Researcher: The target is an NAD-dependent epimerase/dehydratase family protein from Bacteroidota, possibly a single domain of it.

Target sequence: MKYLVTGGAGFIGSNIAEELLRRGENVRILDNFATGKRENIADIKPSLEKEGKGEHFNKLEVVEGDIRSYHIVRDAVDGVDFILHQAALPSVPRSVKDPLTTDEVNVAGTLNVLNAAKDCRVKRIVYPVK

Starting nanobody sequence: QVQLVESGGGLVQAGGSLRLSCAASGITDSILAMGWYRQAPGKERELVAGIKIRSGITYYADSVKGRFTISRDNAKNTVYLQMNSLKPEDTAVYYCAALVLLPFFELYWGQGTQVTVSS

Structure prediction before any mutation:
Amino acid sequence: MKYLVTGGAGFIGSNIAEELLRRGENVRILDNFATGKRENIADIKPSLEKEGKGEHFNKLEVVEGDIRSYHIVRDAVDGVDFILHQAALPSVPRSVKDPLTTDEVNVAGTLNVLNAAKDCRVKRIVYPVK
Amino acid sequence: QVQLVESGGGLVQAGGSLRLSCAASGITDSILAMGWYRQAPGKERELVAGIKIRSGITYYADSVKGRFTISRDNAKNTVYLQMNSLKPEDTAVYYCAALVLLPFFELYWGQGTQVTVSS
């Protein structure tokens, strides 16, 4: 199966991507690297190698992009079976003072993912953050 | 079902140290990663340190490298955050988080523990 992990360069997202790769799945990461780090992705390979599964790292594709751009999201979702939606700007007290800005980014990006998922007939979207 | 209980927060002078603990209970065999996040007033929640359970590989935010150390007691399903050389900007609520595989990649949070660093 093919999985898209939005926010996959974050600590949580990279661990999700690693577990899917360990299982032999195909994984695409979409991250804008605002808070995500390239070393989180790089650390997947030695982790898999410790279990003799280093070749599974070849099933990883990394796409640098922002979920607020629909065309980027649509391309990233194309051909994907499942989406694990981790990419979101955190809700913060600044959002309470200027909620329109922060909430608009979170909503717009999530709406892009939902619309692309519908258009590409994605089987399931999962929101691991509560 | 996983529950996380943090402890060890408090008030400390700048330059001081604290050790946070996070005890995981419930169905802990499916925990993939654990980590510490913090959120200061008016700021976004940020990852401070993390540890991959299977490999033991650790991660640190640049702002805490060299000062904070994450570790794990495998026998007790407990992770620790040793915080040395504390600065006023480390003042925040610290949350333990666990990424759990079952039923399908769920993220669990503790209740948070306050750390206050006075100048």

Modeller: All structures and binding effects discussed here are predictions, and none has been measured.

Researcher: The first trial is Y108→R in the binder's CDR3, numbering sequentially along each chain. Is it predicted to weaken or strengthen association with the target?

Modeller: Strengthen it. The tyrosine only grazes target K130, and the arginine has no lasting contact with the target at all, so the contacts don't explain the gain. R108 is carried forward into the template, the running best design on which each new mutation is made.

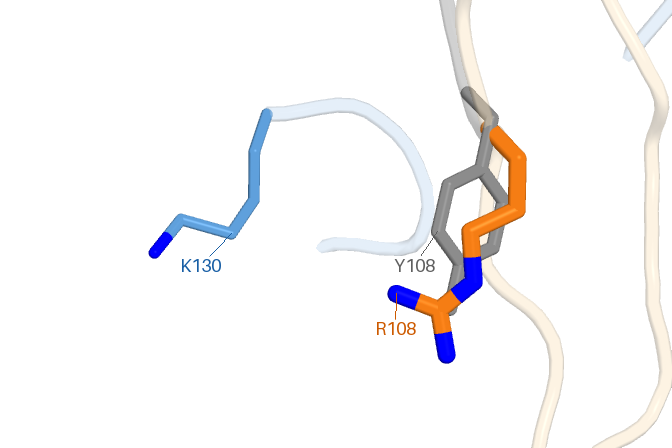
Binder mutation Y108→R near target K130, with the old side chain in gray, the new one in orange and target residues in blue. The close-ups each come from a single predicted structure, whose polar contacts are dashed; the text goes by what most predictions agree on, which may be fewer bonds.

Researcher: Is the predicted effect of K52→H, in CDR2, positive, negative or null?

Modeller: Negative. The lysine rests against target N15 and forms a salt bridge with E18, both on a helix. Histidine touches both and hydrogen-bonds to E18, while binder Y59 picks up contact with target N40. Histidine is shorter and mostly uncharged, and in this template its hydrogen bond may not make up for the lost charge pair. The template keeps K52.

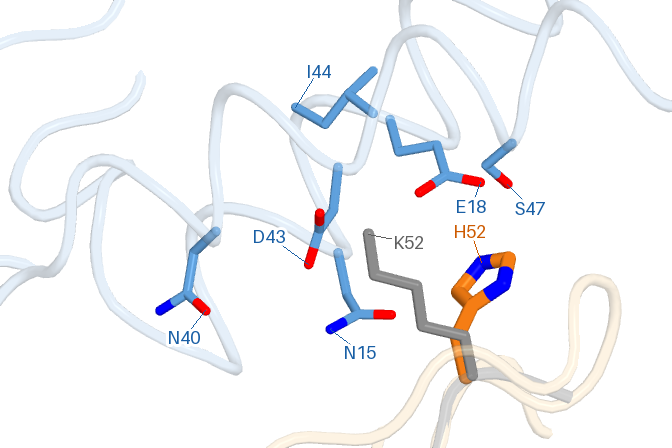
Binder mutation K52→H, shown with target N15, E18 and their neighbours.

Researcher: Does L101→I, in CDR3, impair binding in the model?

Modeller: No, predicted binding is left about as it was. Leucine brushes target E19 and R23, and isoleucine brushes only R23. With such light contact, moving the branch point of a hydrophobic side chain seems to matter little. The template keeps the leucine.

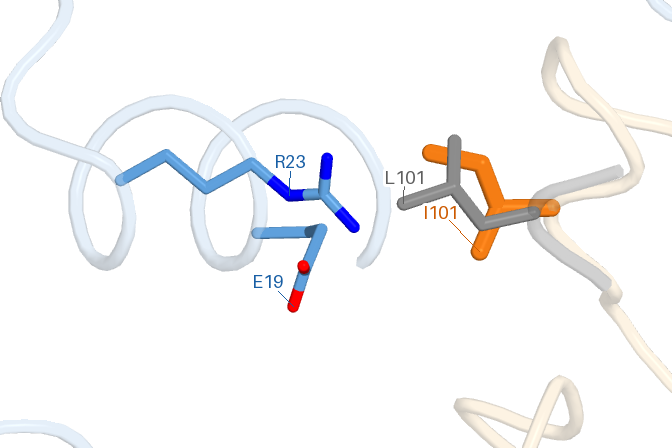
Binder mutation L101→I beside target E19 and R23.

Researcher: What's I57→N, in CDR2, likely to do to binding?

Modeller: Likely nothing. Isoleucine lies against target D43, whereas asparagine only just reaches it. Loosening that contact has no clear cost, which suggests that a hydrophobic side chain contributes little against this polar stretch of the target. The mutation is not kept.

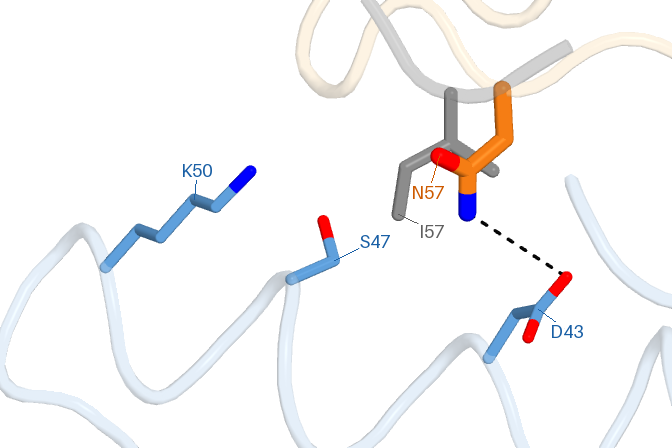
Binder mutation I57→N with target D43, S47 and K50.

Researcher: Does the Y59→F variant, also in CDR2, weaken or strengthen the modelled association?

Modeller: It does neither. In this template the tyrosine leans on target F11 and K37. Phenylalanine does the same and also reaches N40. I infer that the aromatic ring does the work here and the hydroxyl is dispensable, though only this one replacement is tested. Y59 stays.

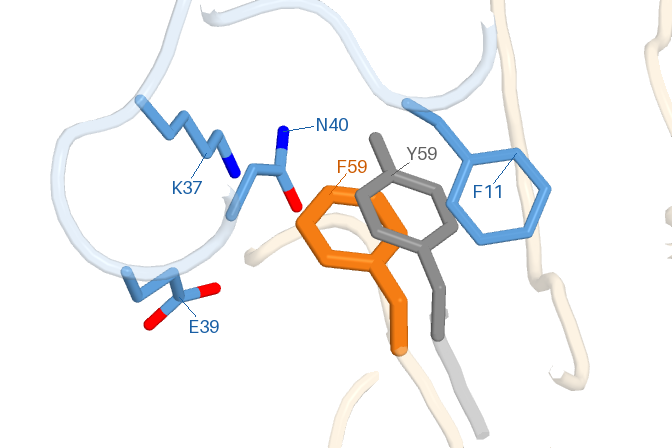
Binder mutation Y59→F among target F11, K37, E39 and N40.

Researcher: Is the effect of S55→I, in the same loop, expected to be positive, negative or null?

Modeller: Null, or close to it. Serine sits against target S47 and has a backbone hydrogen bond with K50. Isoleucine touches both residues, but that bond is gone. Nearby, binder K52 exchanges its packing against target N15 for a hydrogen bond to it. The gains and losses may simply cancel, and the template keeps serine.

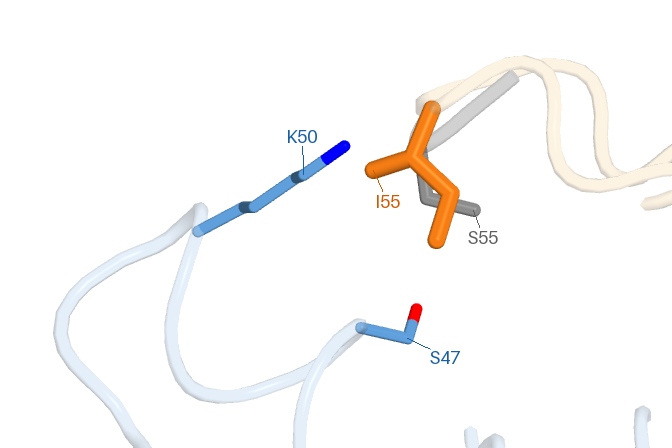
Binder mutation S55→I next to target S47 and K50.

Researcher: Does A33→I, in CDR1, impair predicted binding?

Modeller: Yes, severely. Alanine's methyl group nestles against target F11 and N15. Isoleucine touches those and I12 as well, which might look like an improvement. But where a methyl already meets the helix, a bulky branched side chain probably crowds it and disturbs the surrounding fit. Touching more of the target need not mean fitting it better. A33 stays.

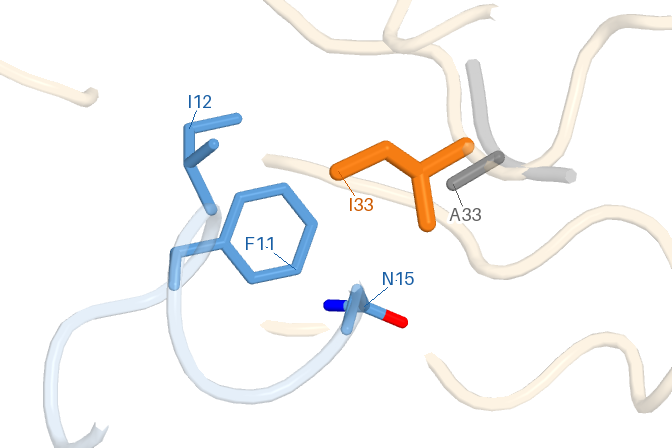
Binder mutation A33→I against target F11, I12 and N15.

Researcher: What's G50→L, in CDR2, likely to do to binding?

Modeller: Likely diminish it greatly. Glycine makes only glancing contact with target F11, and with leucine the complex has no reliably predicted arrangement, so I can't describe new contacts. One plausible reading is that glycine's lack of a side chain leaves room for the F11 ring, and leucine takes that room away. The template keeps glycine.

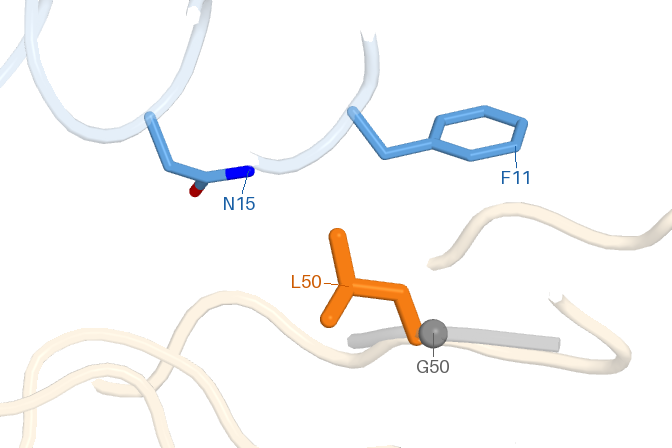
Binder mutation G50→L with target F11 and N15.

Researcher: Is K52→V, in CDR2, predicted to weaken or strengthen the association?

Modeller: Weaken it, by a wide margin. The lysine contacts target N15 and pairs with E18, while the valine variant cannot be placed on the target with confidence. Valine is short and nonpolar, so it can offer E18 neither a charge nor a hydrogen bond. That may be why it fares worse than histidine, which could still bond to the glutamate. Valine is dropped.

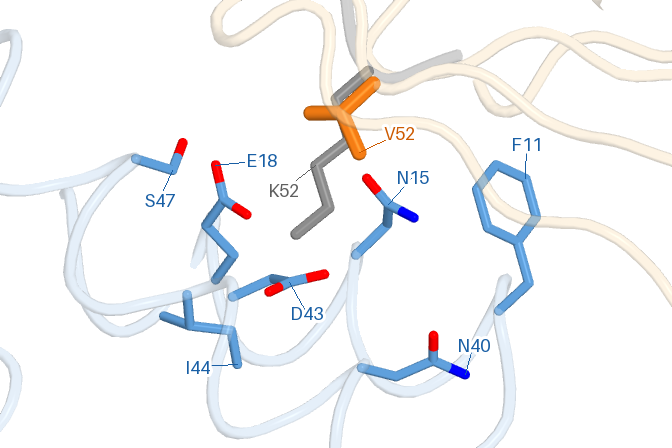
Binder mutation K52→V, shown with target F11, N15, E18 and nearby residues.

Researcher: Is the computed effect of L32→M, in CDR1, positive, negative or null?

Modeller: Negative. Both side chains lie against target E19, so the contacts alone don't account for the drop. Methionine is also hydrophobic, but it is unbranched and more flexible, and it may fit this spot less snugly. L32 remains.

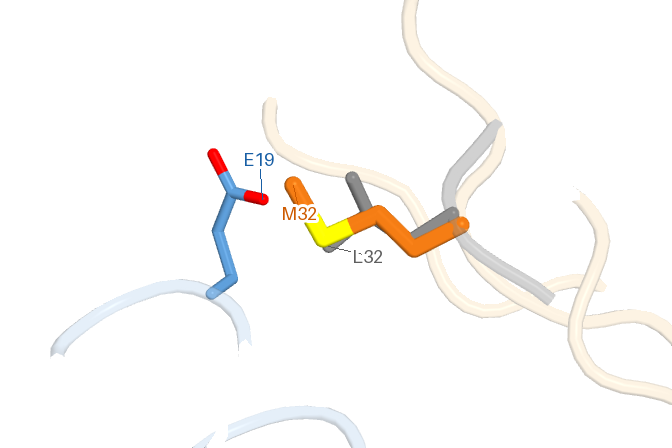
Binder mutation L32→M beside target E19.

Researcher: Does L32→R impair binding in the model?

Modeller: Yes, predicted binding is impaired. Arginine replaces leucine's packing against target E19 with a salt bridge, but it also brings its positive charge close to target R22. Elsewhere, binder Y59 gains contact with target N40, and binder K65 is no longer near the like-charged target K37. Repulsion from R22 may offset the salt bridge, although the loss with uncharged methionine suggests that giving up leucine's shape is a cost in itself. The template is unchanged.

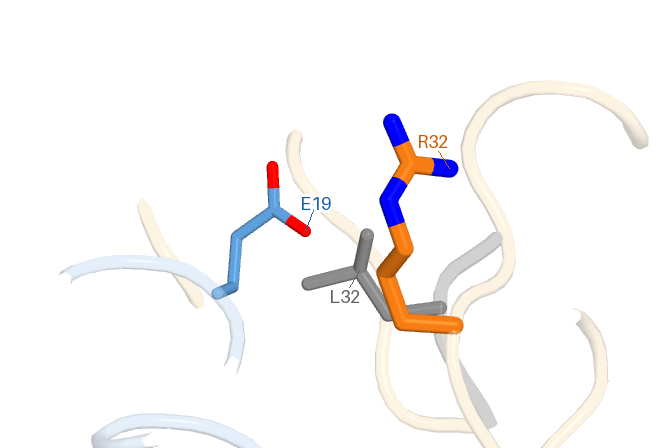
Binder mutation L32→R beside target E19.

Researcher: What's L32→N likely to do to binding?

Modeller: Likely diminish it sharply. Where leucine sits firmly against target E19, asparagine only skims N15 and E19. Methionine and arginine at least stay engaged with E19, which may be why they lose less. Together, these variants suggest that the position wants a compact nonpolar side chain, even though it faces an acidic residue. Leucine stays.

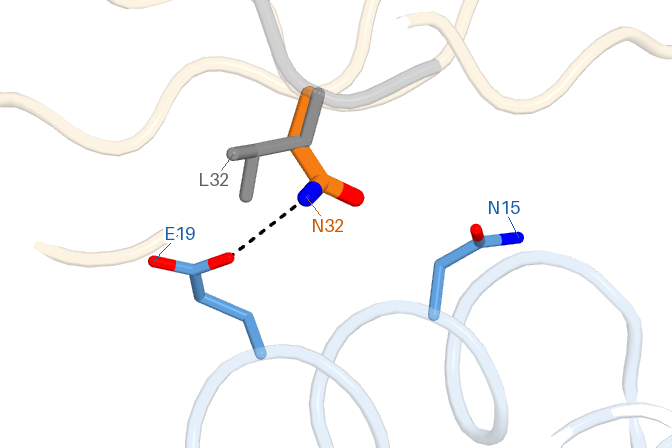
Binder mutation L32→N near target N15 and E19.

Researcher: Does the F104→E variant, in CDR3, weaken or strengthen the modelled association?

Modeller: It strengthens it. Phenylalanine rests on target Y3, L84 and V126. Glutamate gives up Y3 and L84, stays against V126 and forms a salt bridge with R124, on one of the target's strands. The site looks hydrophobic, but it has a positive charge at its edge, and pairing with that charge appears to be worth more than the ring's packing. E104 joins R108 in the template.

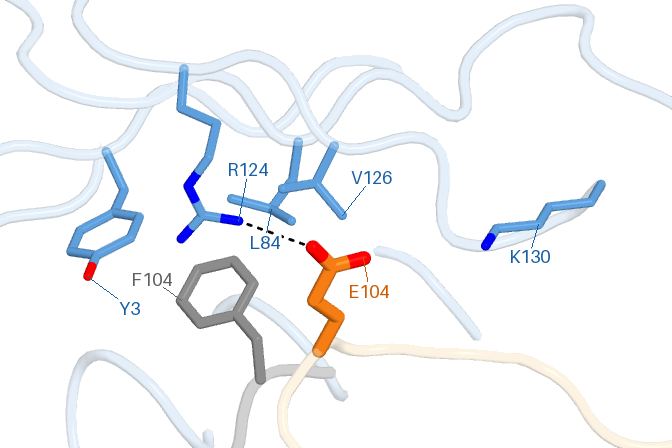
Binder mutation F104→E with target Y3, L84, R124, V126 and K130.

Researcher: Is the predicted effect of L101→N, in CDR3, positive, negative or null?

Modeller: Negative. Asparagine brushes target E19 and R23 just as leucine does, so the contacts offer no explanation. Since isoleucine was tolerated in the earlier template, hydrophobic character may matter here, perhaps for the shape of the loop. The template keeps L101.

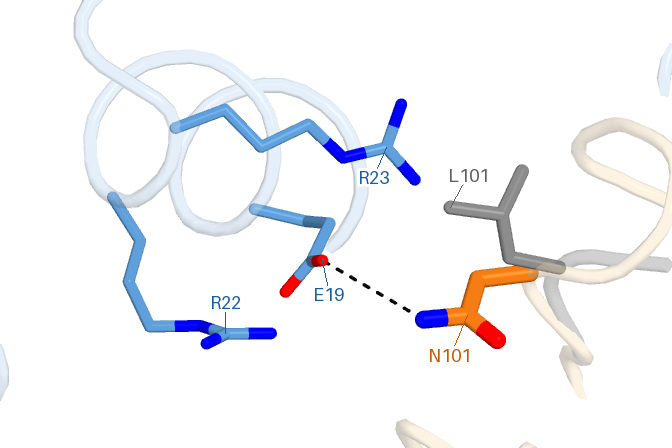
Binder mutation L101→N near target E19, R22 and R23.

Researcher: Does L99→K, in the same loop, impair predicted binding?

Modeller: Yes, heavily. Leucine fits against target I12, N15 and I16, a largely hydrophobic face of the helix. The lysine variant yields no dependable model of the complex. Presumably it would have to bury a charge against those isoleucines with no acidic partner, which is costly. L99 stays.

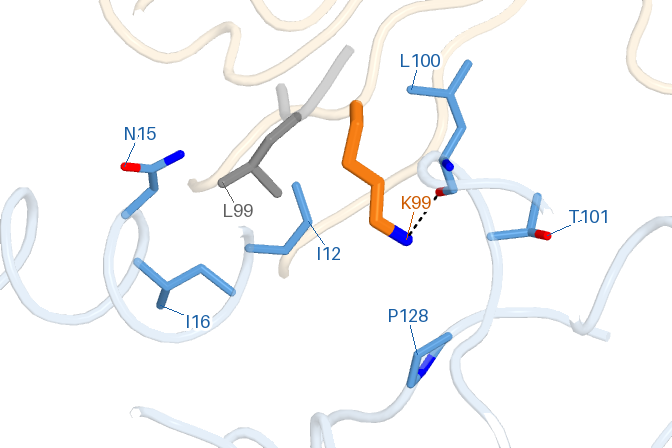
Binder mutation L99→K, shown with target I12, N15, I16 and surrounding residues.

Researcher: What's K52→H likely to do to binding, now that the template carries E104?

Modeller: Likely enhance it. Histidine again trades the salt bridge with target E18 for a hydrogen bond and close packing, and this time it lets go of N15. Binder Y59 now hydrogen-bonds to target N15 and leaves K37, while binder Y60 gains a backbone hydrogen bond with target K37.

The same mutation was unfavorable before, and the two templates differ only at binder position 104. The binder may now sit a little differently, allowing these new bonds to compensate for the lost charge pair, though that is an inference. A mutation's predicted effect can depend on the rest of the design. H52 enters the template.

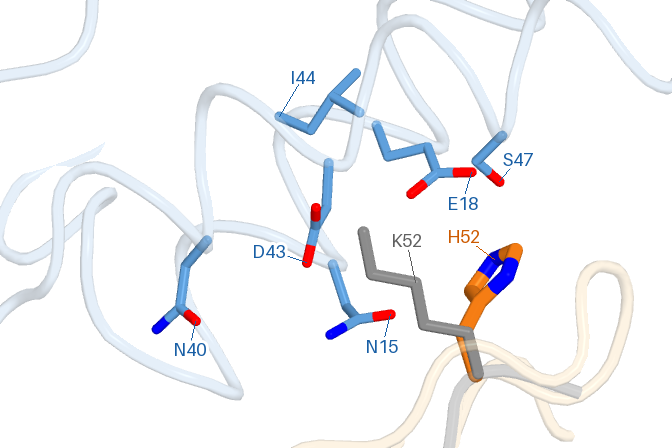
Binder mutation K52→H in the E104 template, with target N15, E18, N40 and nearby residues.

Researcher: Is E104→W, in CDR3, predicted to weaken or strengthen the association?

Modeller: Weaken it greatly. Tryptophan lies against target F82, R124 and V126, but the glutamate's salt bridge with R124 is lost. Both aromatic residues seen at this position fare worse than glutamate, which supports the idea that the charge pair matters more than bulk. E104 stays.

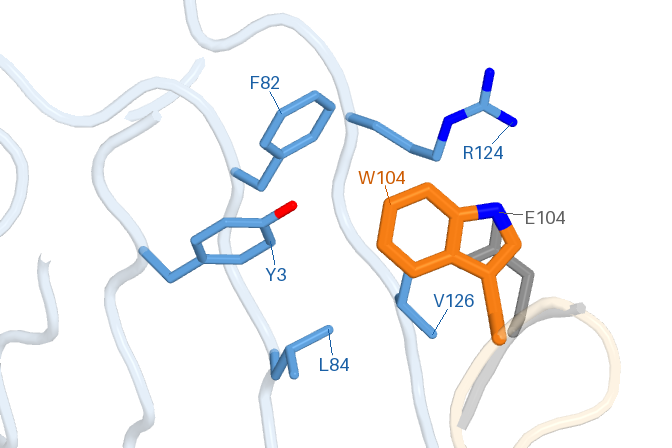
Binder mutation E104→W with target Y3, F82, L84, R124 and V126.

Researcher: Which design comes out best overall?

Modeller: The one carrying Y108→R, F104→E and K52→H. It is predicted to bind far better than the starting nanobody, and its interface is modelled with confidence.

Final sequence: QVQLVESGGGLVQAGGSLRLSCAASGITDSILAMGWYRQAPGKERELVAGIHIRSGITYYADSVKGRFTISRDNAKNTVYLQMNSLKPEDTAVYYCAALVLLPEFELRWGQGTQVTVSS

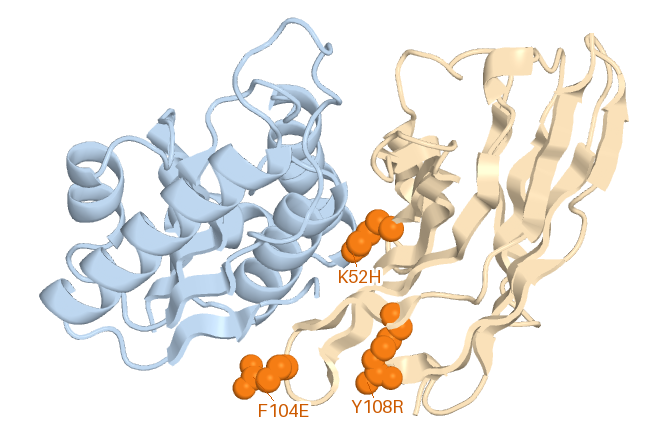
The whole final complex, with the target in pale blue, the binder in pale orange and the side chains that differ from the start as orange spheres.

Researcher: What does this target want from a binder?

Modeller: The predictions favor a close, mostly nonpolar fit around the target helix that carries F11, I12, N15, I16 and E19. On the binder, that means leucine at 99 against the isoleucines, leucine at 32 against E19, and very small residues at 33 and 50, beside F11. Binder F105 and L107 add hydrophobic contact, and framework Y37 and L47 meet target F11, but none of these is tested by mutation.

Around that core, they favor specific polar partners: glutamate at binder 104 for target R124, and a hydrogen-bond donor at 52 for target E18, with histidine preferred over lysine only once E104 is present. Arginine is favored at 108, for reasons the contacts don't reveal. Binder positions 55, 57 and 59 tolerate the replacements tried, and 101 does best with leucine or isoleucine.

The predictions argue against bulk at binder 33 or 50, a positive charge at 99, valine at 52 and an aromatic ring at 104. They also argue against giving up leucine at 32, even for a salt bridge.